Target, a four-helix bundle protein from a candidate-phyla bacterium (possibly a single domain): MQNRQIKNLQMSRHPIHLRSYKFTLSVVELAKSIRVDTINRSLVSQMIRSGTSVSANLQEADAGISRKDFINKITISLKEARETIYWLTLLKDSNYIALDRWQAIVSEGDEIARILAQIKINSQRQAVK

Starting antibody Fv: VH: QVQLLESGAVLARPGTSVKISCKASGFTITYFAMHWVKQRPGQGLEWIGGNKLSLGITMYDPKFQGRVTITADTSTSTVFMELSSLRSEDTAVYYCAREFKSSLDYWGQGTLVTVSS VL: DIQMTQSPSSLSASVGDRVTITCKASQDISGFLSWYQQKPEKAPKSLIYYADNLRDGVPSRFSGSGSGTDYTLTISSLQPEDFATYYCLQSLNYPLTFGGGTKVEIK

Co-folded model of the target and the binder:
């Protein structure tokens, strides 16, 4: 599933799909680098869940059968991007993530959130007509 | 410690060009969009353009189209703005600023450009 | 282009007053709005990002609110060091656009 569908997504999709997938990979790779302990286990789990949901909900948006369903999935993806930035920041402030790693990932997460917001707003305008 | 240090004030004649530098320290400039903002005396803030090196993207406000060039040198952590065909309305302070979390979180001290005839 | 209409353009207030400044965007900007303080002959200073997130080191008397097109900066109890010009910035779409500014003067 992953390799074939990921390549198909890249070849046939809007650039946001590629960027959100790469962002998801960055979150997963960061999670692999964190030494998990009894304090941070749930925080790391939340970061992984929210970070992977960004790309997953964006993929589900393309499978939607209506504009309303599309807008809903984009809205969820946007919410997950903002939540991922929150967990990343909490882990950085708790000294579990290096500053430069945090800056790089959050900068990309913020760009993804802006693009998702643009897509949502544009789709809502079309729905109103 | 994040710092943006701009080059010194410039006195220029109309029709000439000016190139302002913004040296960054305390962060890796390729992770951030770097922006330039103009402020005429007694006036508000006006965005000129920005550059995000990691994406190979440079954006300009159409009002400055054809007269502004924003570049960067990663080896010296320096961003540049060149403004050509100077006019009297280009007399202003020019700020560089770093974008993080969709806001301009750190600013240079500003470079005064005075265009006099 | 997204236009930002900031009001009022100026106001006079006393120390201890509650001050409210508004920015209205010409379209939904989904909370991609930030607030800046600028004192004479100084660079702007970032106060608030994402509409309502207070930047580290900014006093808690500053707060932001709003969504969609309508955003507000509030200073709950004005202090002497708060007399300055305030700007909003939308950062959803290029070109980035500032509000016209609000000068807060001592009464």
């Amino acid at each position: 599933m992953q390799n074939r569908q990921i390549k198909n997504l890249q070849m046939s999709r809007h650039p946001i799909h590629l960027r959100s997938y790469k962002f998801t990979l960055s979150v997963v790779e960061l999670a692999k680098s964190i030494r998990v302990d009894t304090i941070n286990r749930s925080l790391v789990s939340q970061m992984i869940r929210s970070g992977t949901s960004v790309s997953a909900n964006l993929q589900e948006a393309d499978a939607g059968i209506s504009r309303k369903d599309f807008i809903n999935k984009i809205t969820i993806s946007l919410k997950e991007a903002r939540e991922t930035i929150y967990w990343l920041t909490l882990l950085k402030d708790s000294n579990y993530i290096a500053l430069d790693r945090w800056q790089a990932i959050v900068s990309e997460g913020d760009e993804i959130a802006r693009i998702l917001a643009q897509i949502k707003i544009n789709s809502q305008r079309q729905a109103v007509k | 410690q994040v710092q943006l240090l701009e080059s010194g004030a410039v006195l220029a004649r109309p029709g000439t060009s000016v190139k302002i530098s913004c040296k960054a320290s305390g962060f890796t400039i390729t992770y951030f969009a770097m922006h330039w903002v103009k402020q005429r005396p007694g006036q508000g803030l006006e965005w000129i353009g920005g550059n995000k090196l990691s994406l190979g993207i440079t954006m300009y406000d159409p009002k400055f189209q054809g007269r502004v060039t924003i570049t960067a040198d990663t080896s010296t952590s320096t961003v540049f703005m060149e403004l050509s065909s100077l006019r009297s309305e280009d007399t202003a302070v020019y700020y560089c600023a770093r974008e993080f979390k969709s806001s301009l979180d750190y600013w240079g001290q500003g470079t005064l450009v005075t265009v006099s005839s | 282009d997204i236009q930002m209409t900031q009001s009022p353009s100026s106001l006079s207030a006393s120390v201890g007053d509650r001050v409210t400044i508004t920015c209205k965007a010409s379209q939904d900007i989904s909370g991609f709005l930030s607030w800046y303080q600028q004192k004479p002959e100084k660079a702007p200073k970032s106060l608030i990002y994402y509409a309502d997130n207070l930047r580290d080191g900014v006093p808690s008397r500053f707060s932001g609110s709003g969504s969609g097109t309508d955003y507000t900066l509030t200073i709950s109890s004005l202090q002497p060091e708060d007399f300055a010009t305030y700007y909003c910035l939308q950062s959803l779409n290029y070109p980035l656009t500032f509000g016209g500014g609000t000068k807060v003067e001592i009464k």

The site is a helical surface running from target Trp102 to Arg125, with Arg82 and Ile85 alongside. VH meets the Trp102 end, VL meets the Arg125 end, and both reach Asp110 and Arg114 in the middle. Binder residues are marked VH or VL and numbered sequentially along each chain; unmarked residues are the target's.

All structures and binding outcomes here are computed, not measured.

## Design 1

Is VH Leu55→Ile/VL Ser30→Thr an improvement over the starting design?

Result: No, it is a predicted step backward. VH Ile55 grazes Arg19, as leucine does, and also brushes Glu111. VL Thr30 keeps the backbone hydrogen bond to Arg82 and adds contact with Ala117. These contacts do not explain the decline, and the starting sequence remains the working design.

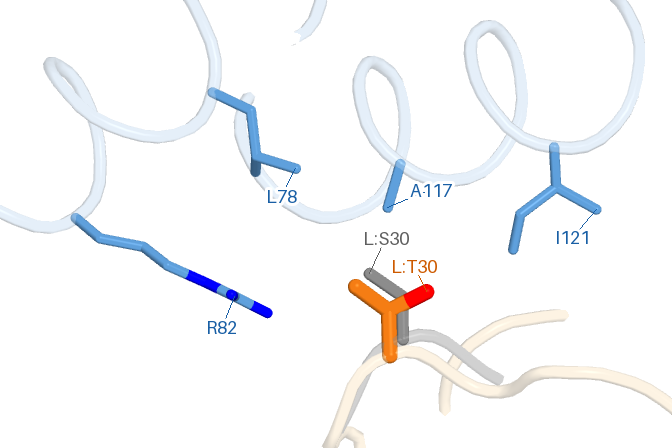
VL Ser30→Thr near Arg82, Ala117 and Ile121, with the old side chain gray, the new one orange and target residues blue. Dashes in these pictures mark polar contacts in a single prediction; the text goes by what most predictions agree on, which may be fewer bonds.

## Design 2

Does VH Phe32→Trp/Phe100→Tyr compromise recognition of the target?

Result: Yes, predicted recognition suffers. In CDR-H1, the larger VH Trp32 adds a hydrogen bond to Gln103 and spreads onto Trp102 and Val106. In CDR-H3, VH Tyr100 keeps Trp102 and hydrogen-bonds to Thr89, but gives up Gln103 and Val106. VL Ser30 also trades its Arg82 bond for contact with Ile121. The enlarged rings may compete for one patch, and the pair is dropped.

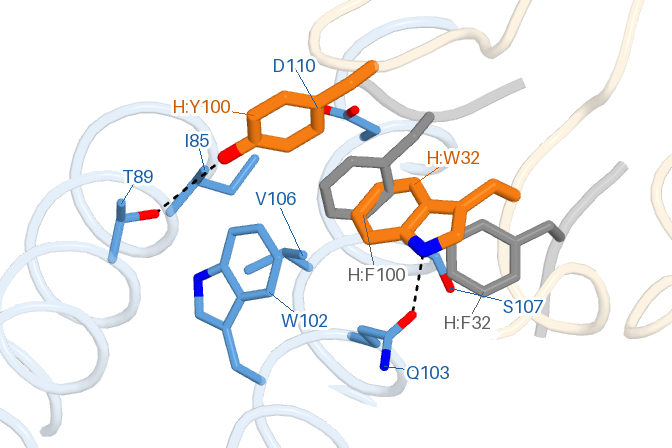
VH Phe32→Trp/Phe100→Tyr with Thr89, Trp102, Gln103 and Val106.

## Design 3

Is the VL Ser30→Arg version a better binder than the working design?

Result: No, it is expected to be poorer. The antibody docks differently, and this CDR-L1 position leaves Arg82 to lie against Gln118, with a backbone hydrogen bond there. A long, positive side chain may be unwelcome beside Arg82. Serine stays.

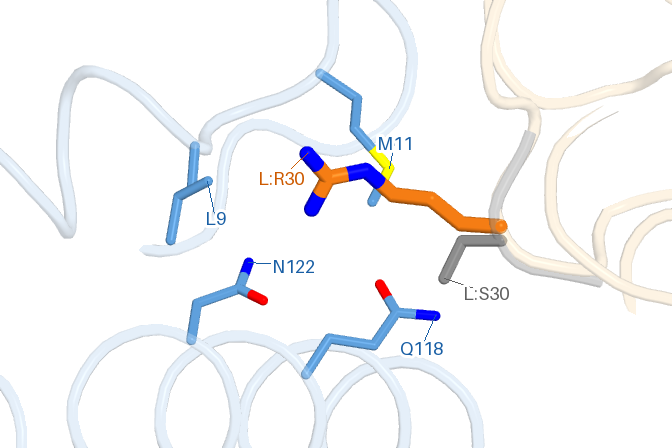
VL Ser30→Arg near Met11, Gln118 and Asn122, with the old binder laid onto the new pose.

## Design 4

Does VL Tyr50→Arg improve on the working design?

Result: No, modelled binding weakens. In CDR-L2, the tyrosine rests against Asp110 and hydrogen-bonds to it. Arginine makes a salt bridge there but brings its charge close to Arg82, which loses its bond to VL Ser30. Repulsion plausibly outweighs both this bridge and the gains elsewhere, including a bridge from VH Lys52 to Glu108. Tyrosine is retained.

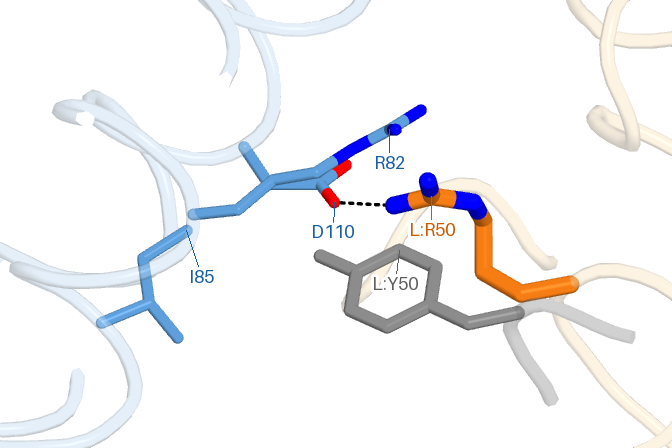
VL Tyr50→Arg with Arg82, Ile85 and Asp110.

## Design 5

Is recognition compromised by VH Phe100→Leu/VL Ser91→Val?

Result: No, it is predicted to be about the same. VH Leu100 loses Gln103 but still covers the hydrophobic Trp102 and Val106. VL Val91 preserves the hydrogen bond to Arg114, which comes from the backbone, and VL Leu92 gains contact with Ala117. With no net benefit, the working design stands.

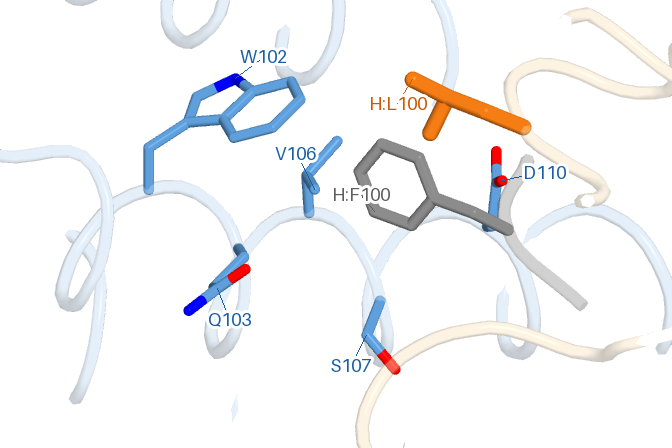
VH Phe100→Leu with Trp102, Gln103 and Val106.

## Design 6

Does VH Phe100→His make a better binder?

Result: No, a far poorer one in the prediction. Histidine loses Gln103 and keeps Trp102 and Val106, just as leucine does in design 5. The difference probably lies in polarity: burying an imidazole against this greasy patch means stripping water from its nitrogens. Phenylalanine stays.

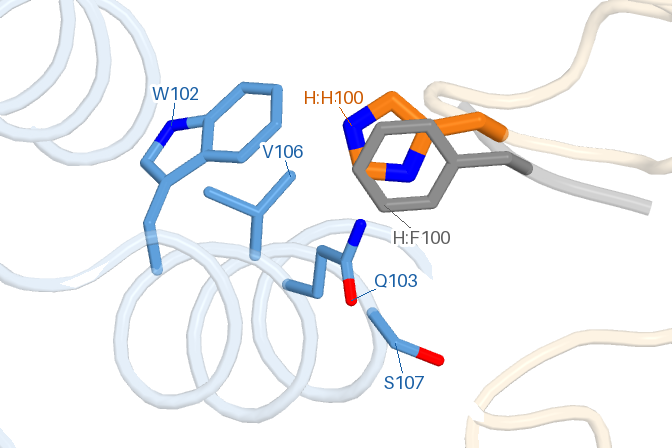
VH Phe100→His with Trp102, Gln103 and Val106.

## Design 7

Is the VH Phe27→Ser/Ser102→Gly variant a step forward?

Result: No, it is a large predicted step back and is discarded. The complex cannot be modelled reliably, so only the old contacts offer clues. VH Ser102 hydrogen-bonds to Asp110 through both backbone and side chain, and glycine lacks the hydroxyl. VH Phe27 only skims Gln103, but this position commonly supports CDR-H1. Either change could be responsible.

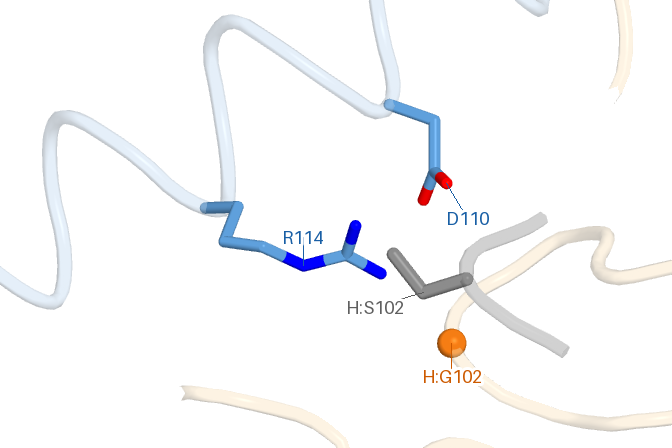
VH Ser102→Gly near Asp110 and Arg114.

## Design 8

Does VL Phe32→Glu harm recognition?

Result: Yes, severely, according to the prediction. The CDR-L1 phenylalanine lies across Ala113, Arg114 and Ala117, where the small alanines leave room for a ring. With glutamate, no dependable binding arrangement emerges. This surface seems to need broad nonpolar cover more than a partner for the arginine's charge, and the substitution is dropped.

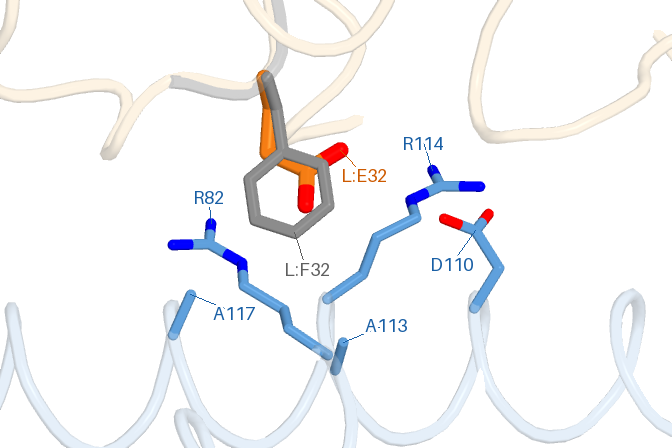
VL Phe32→Glu laid onto the earlier design's pose, with Ala113, Arg114 and Ala117.

## Design 9

Is the VL Phe32→Leu version the better binder?

Result: No, it is computed to be much poorer. Leucine is nonpolar, yet the antibody's placement again becomes uncertain. Together with design 8, this suggests that the size and flat face of the ring matter over Ala113, Arg114 and Ala117. Phenylalanine is kept.

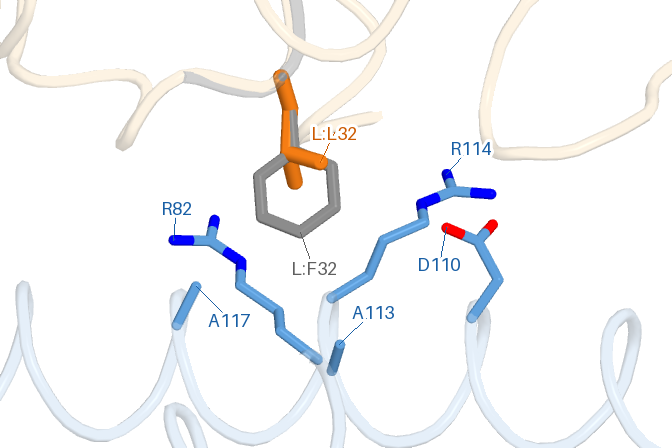
VL Phe32→Leu laid onto the earlier design's pose, with Ala113, Arg114 and Ala117.

## Design 10

Is VH Tyr31→His/Phe100→Tyr an improvement over the working design?

Result: No, predicted binding falls sharply, and neither change is kept. In CDR-H1, VH Tyr31 sits against Ala104 and makes a backbone hydrogen bond to Ser107; the variant gives no trustworthy complex for comparison. VH Tyr100 also appears in design 2, so a hydroxyl near Trp102 and Val106 is suspect, but it is never tested alone.

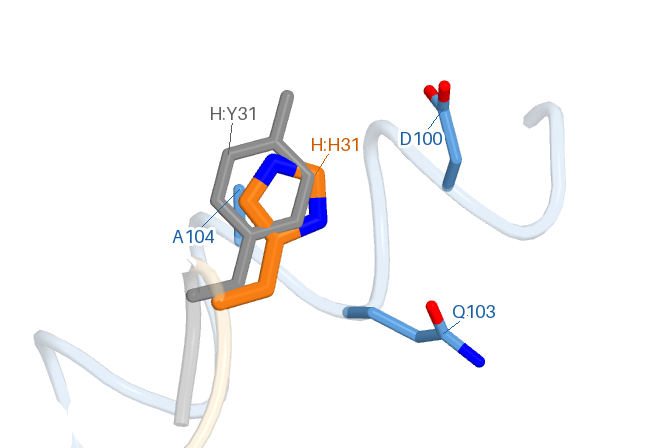
VH Tyr31→His near Asp100, Gln103 and Ala104.

## Design 11

Does VH Tyr31→Thr/Lys101→Gly compromise recognition?

Result: No, predicted recognition improves, and this becomes the working design. VH Thr31 only brushes Ala104 and Ser107. In CDR-H3, VH Gly101 gives up lysine's contacts with Ile85 and Val106 but forms a backbone hydrogen bond to Asp110. The salt bridge from VH Lys52 to Glu111 disappears. Less bulk may let the loops settle more comfortably, though neither substitution can be credited separately.

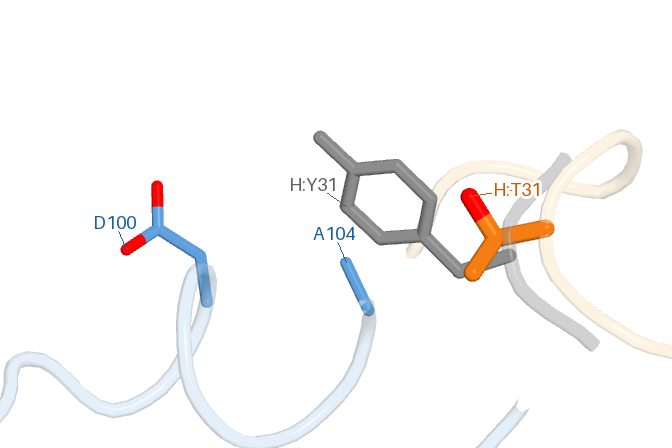
VH Tyr31→Thr near Asp100 and Ala104.

## Design 12

Does VH Phe32→Asp bind better than the new working design?

Result: No, it is expected to bind far worse. The phenylalanine leans on Gln103, and with aspartate the model finds no convincing fit. A short, charged side chain probably cannot replace that packing and may also unsettle CDR-H1. The ring stays.

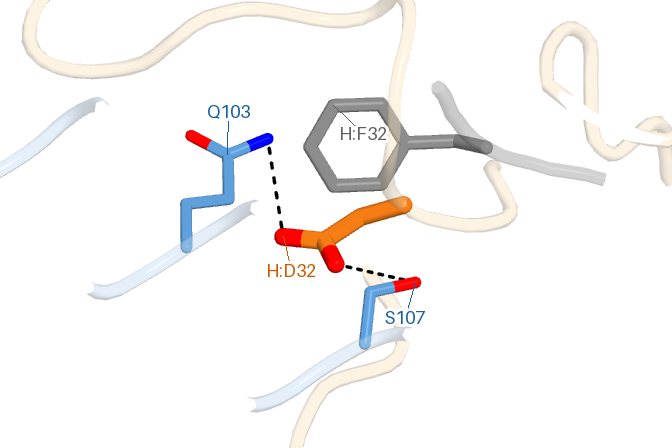
VH Phe32→Asp near Gln103 and Ser107.

## Design 13

Is VL Leu92→Gly an improvement?

Result: No, it is a large setback in modelled binding. The backbone hydrogen bond from CDR-L3 to Gln118 survives, but the side-chain packing against that residue is gone. The bond alone appears insufficient, and glycine may also loosen the loop. Leucine is retained.

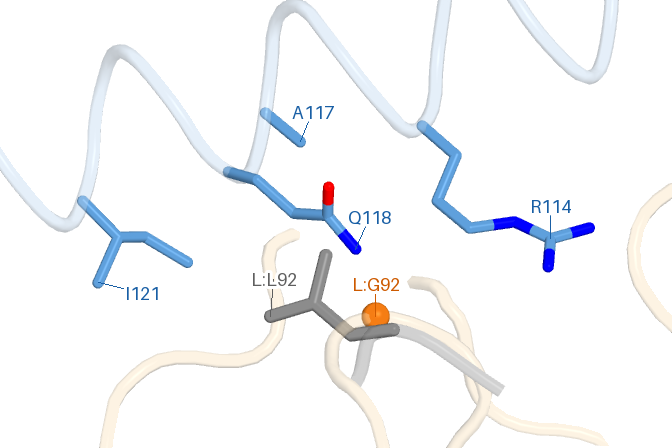
VL Leu92→Gly with Arg114, Ala117, Gln118 and Ile121.

## Design 14

Is recognition impaired by VH Gly101→Arg?

Result: No, it is predicted to improve, and arginine joins the working design. The pose shifts, and a salt bridge to Asp110 replaces glycine's backbone bond, while the long side chain lies against Val106. Arginine seems to combine nonpolar contact, like that of the original lysine, with a charge pairing the lysine does not make. Unlike VL Arg50 in design 4, it shows no close approach to Arg82.

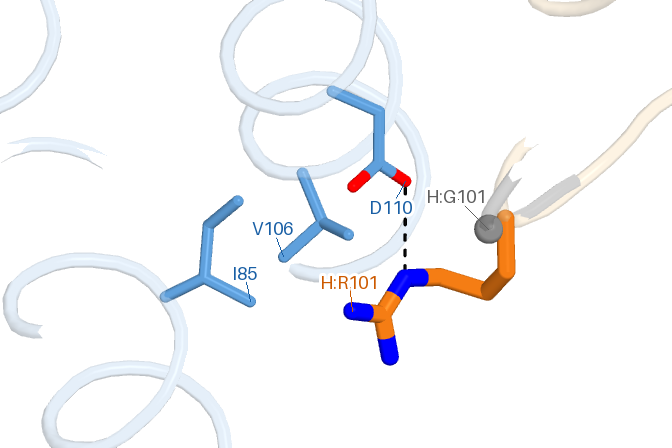
VH Gly101→Arg with Ile85, Val106 and Asp110.

## Design 15

Is the VL Asn93→Phe version a better binder than the working design?

Result: Yes, it is the better predicted binder and is carried forward. This CDR-L3 position exchanges a hydrogen bond to Gln118 for packing against Gln118 and Ile121, and neighbouring VL Leu92 gains contact with Arg114. Covering the hydrophobic isoleucine is probably worth more than a polar bond that water can replace.

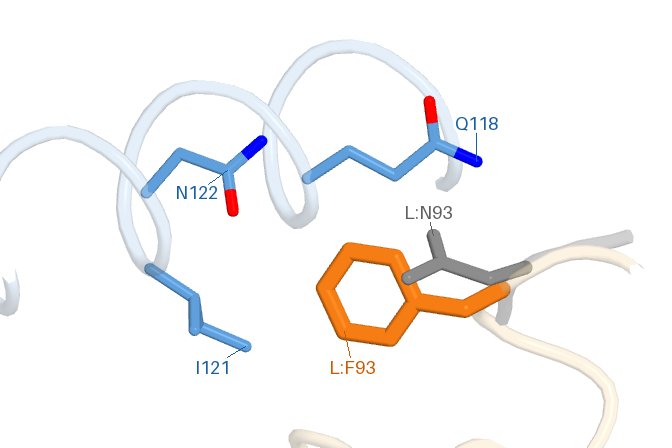
VL Asn93→Phe with Gln118, Ile121 and Asn122.

## The final design

Design 15 is the best overall, with a confidently modelled interface and far better predicted binding than the start. It carries VH Tyr31→Thr/Lys101→Arg and VL Asn93→Phe.

Final sequence: VH: QVQLLESGAVLARPGTSVKISCKASGFTITTFAMHWVKQRPGQGLEWIGGNKLSLGITMYDPKFQGRVTITADTSTSTVFMELSSLRSEDTAVYYCAREFRSSLDYWGQGTLVTVSS VL: DIQMTQSPSSLSASVGDRVTITCKASQDISGFLSWYQQKPEKAPKSLIYYADNLRDGVPSRFSGSGSGTDYTLTISSLQPEDFATYYCLQSLFYPLTFGGGTKVEIK

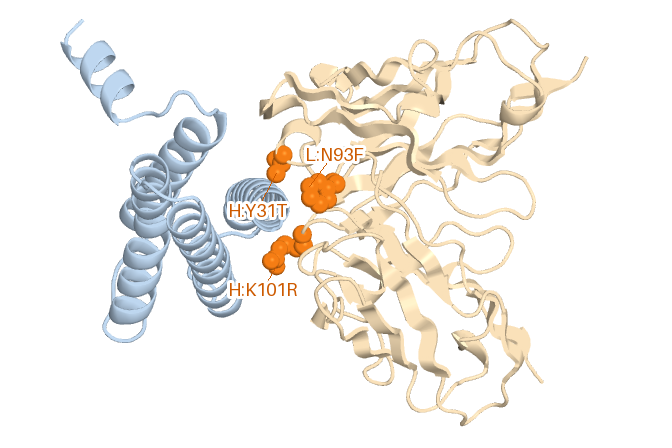
The whole final complex, with the target pale blue, the binder pale orange and side chains that differ from the start as orange spheres.

## What does this target want from a binder?

The predictions favor nonpolar cover along the helix with a well-placed positive charge in the middle. At one end, VH position 100 needs a hydrophobic side chain against Trp102 and Val106: phenylalanine, or perhaps leucine, which is tested only in a pair. VH Phe32 covers Gln103 beside it, and a small threonine suffices at VH position 31.

In the middle, the models favor VH Arg101 pairing with Asp110 and a neutral VL Tyr50 hydrogen-bonding to the same residue. VH Glu99 bridges to Arg114, although it is never varied. Toward the other end, they favor the VL Phe32 ring over Arg114 and Ala117, the bulk of VL Leu92 against Gln118, and VL Phe93 reaching Ile121.

The predictions argue against arginine at VL positions 30 and 50 near Arg82, histidine at VH position 100, an acid at position 32 of either chain, and trimming VL Phe32 or VL Leu92. An added hydrogen bond or salt bridge does not by itself promise better modelled binding, since its surroundings matter too.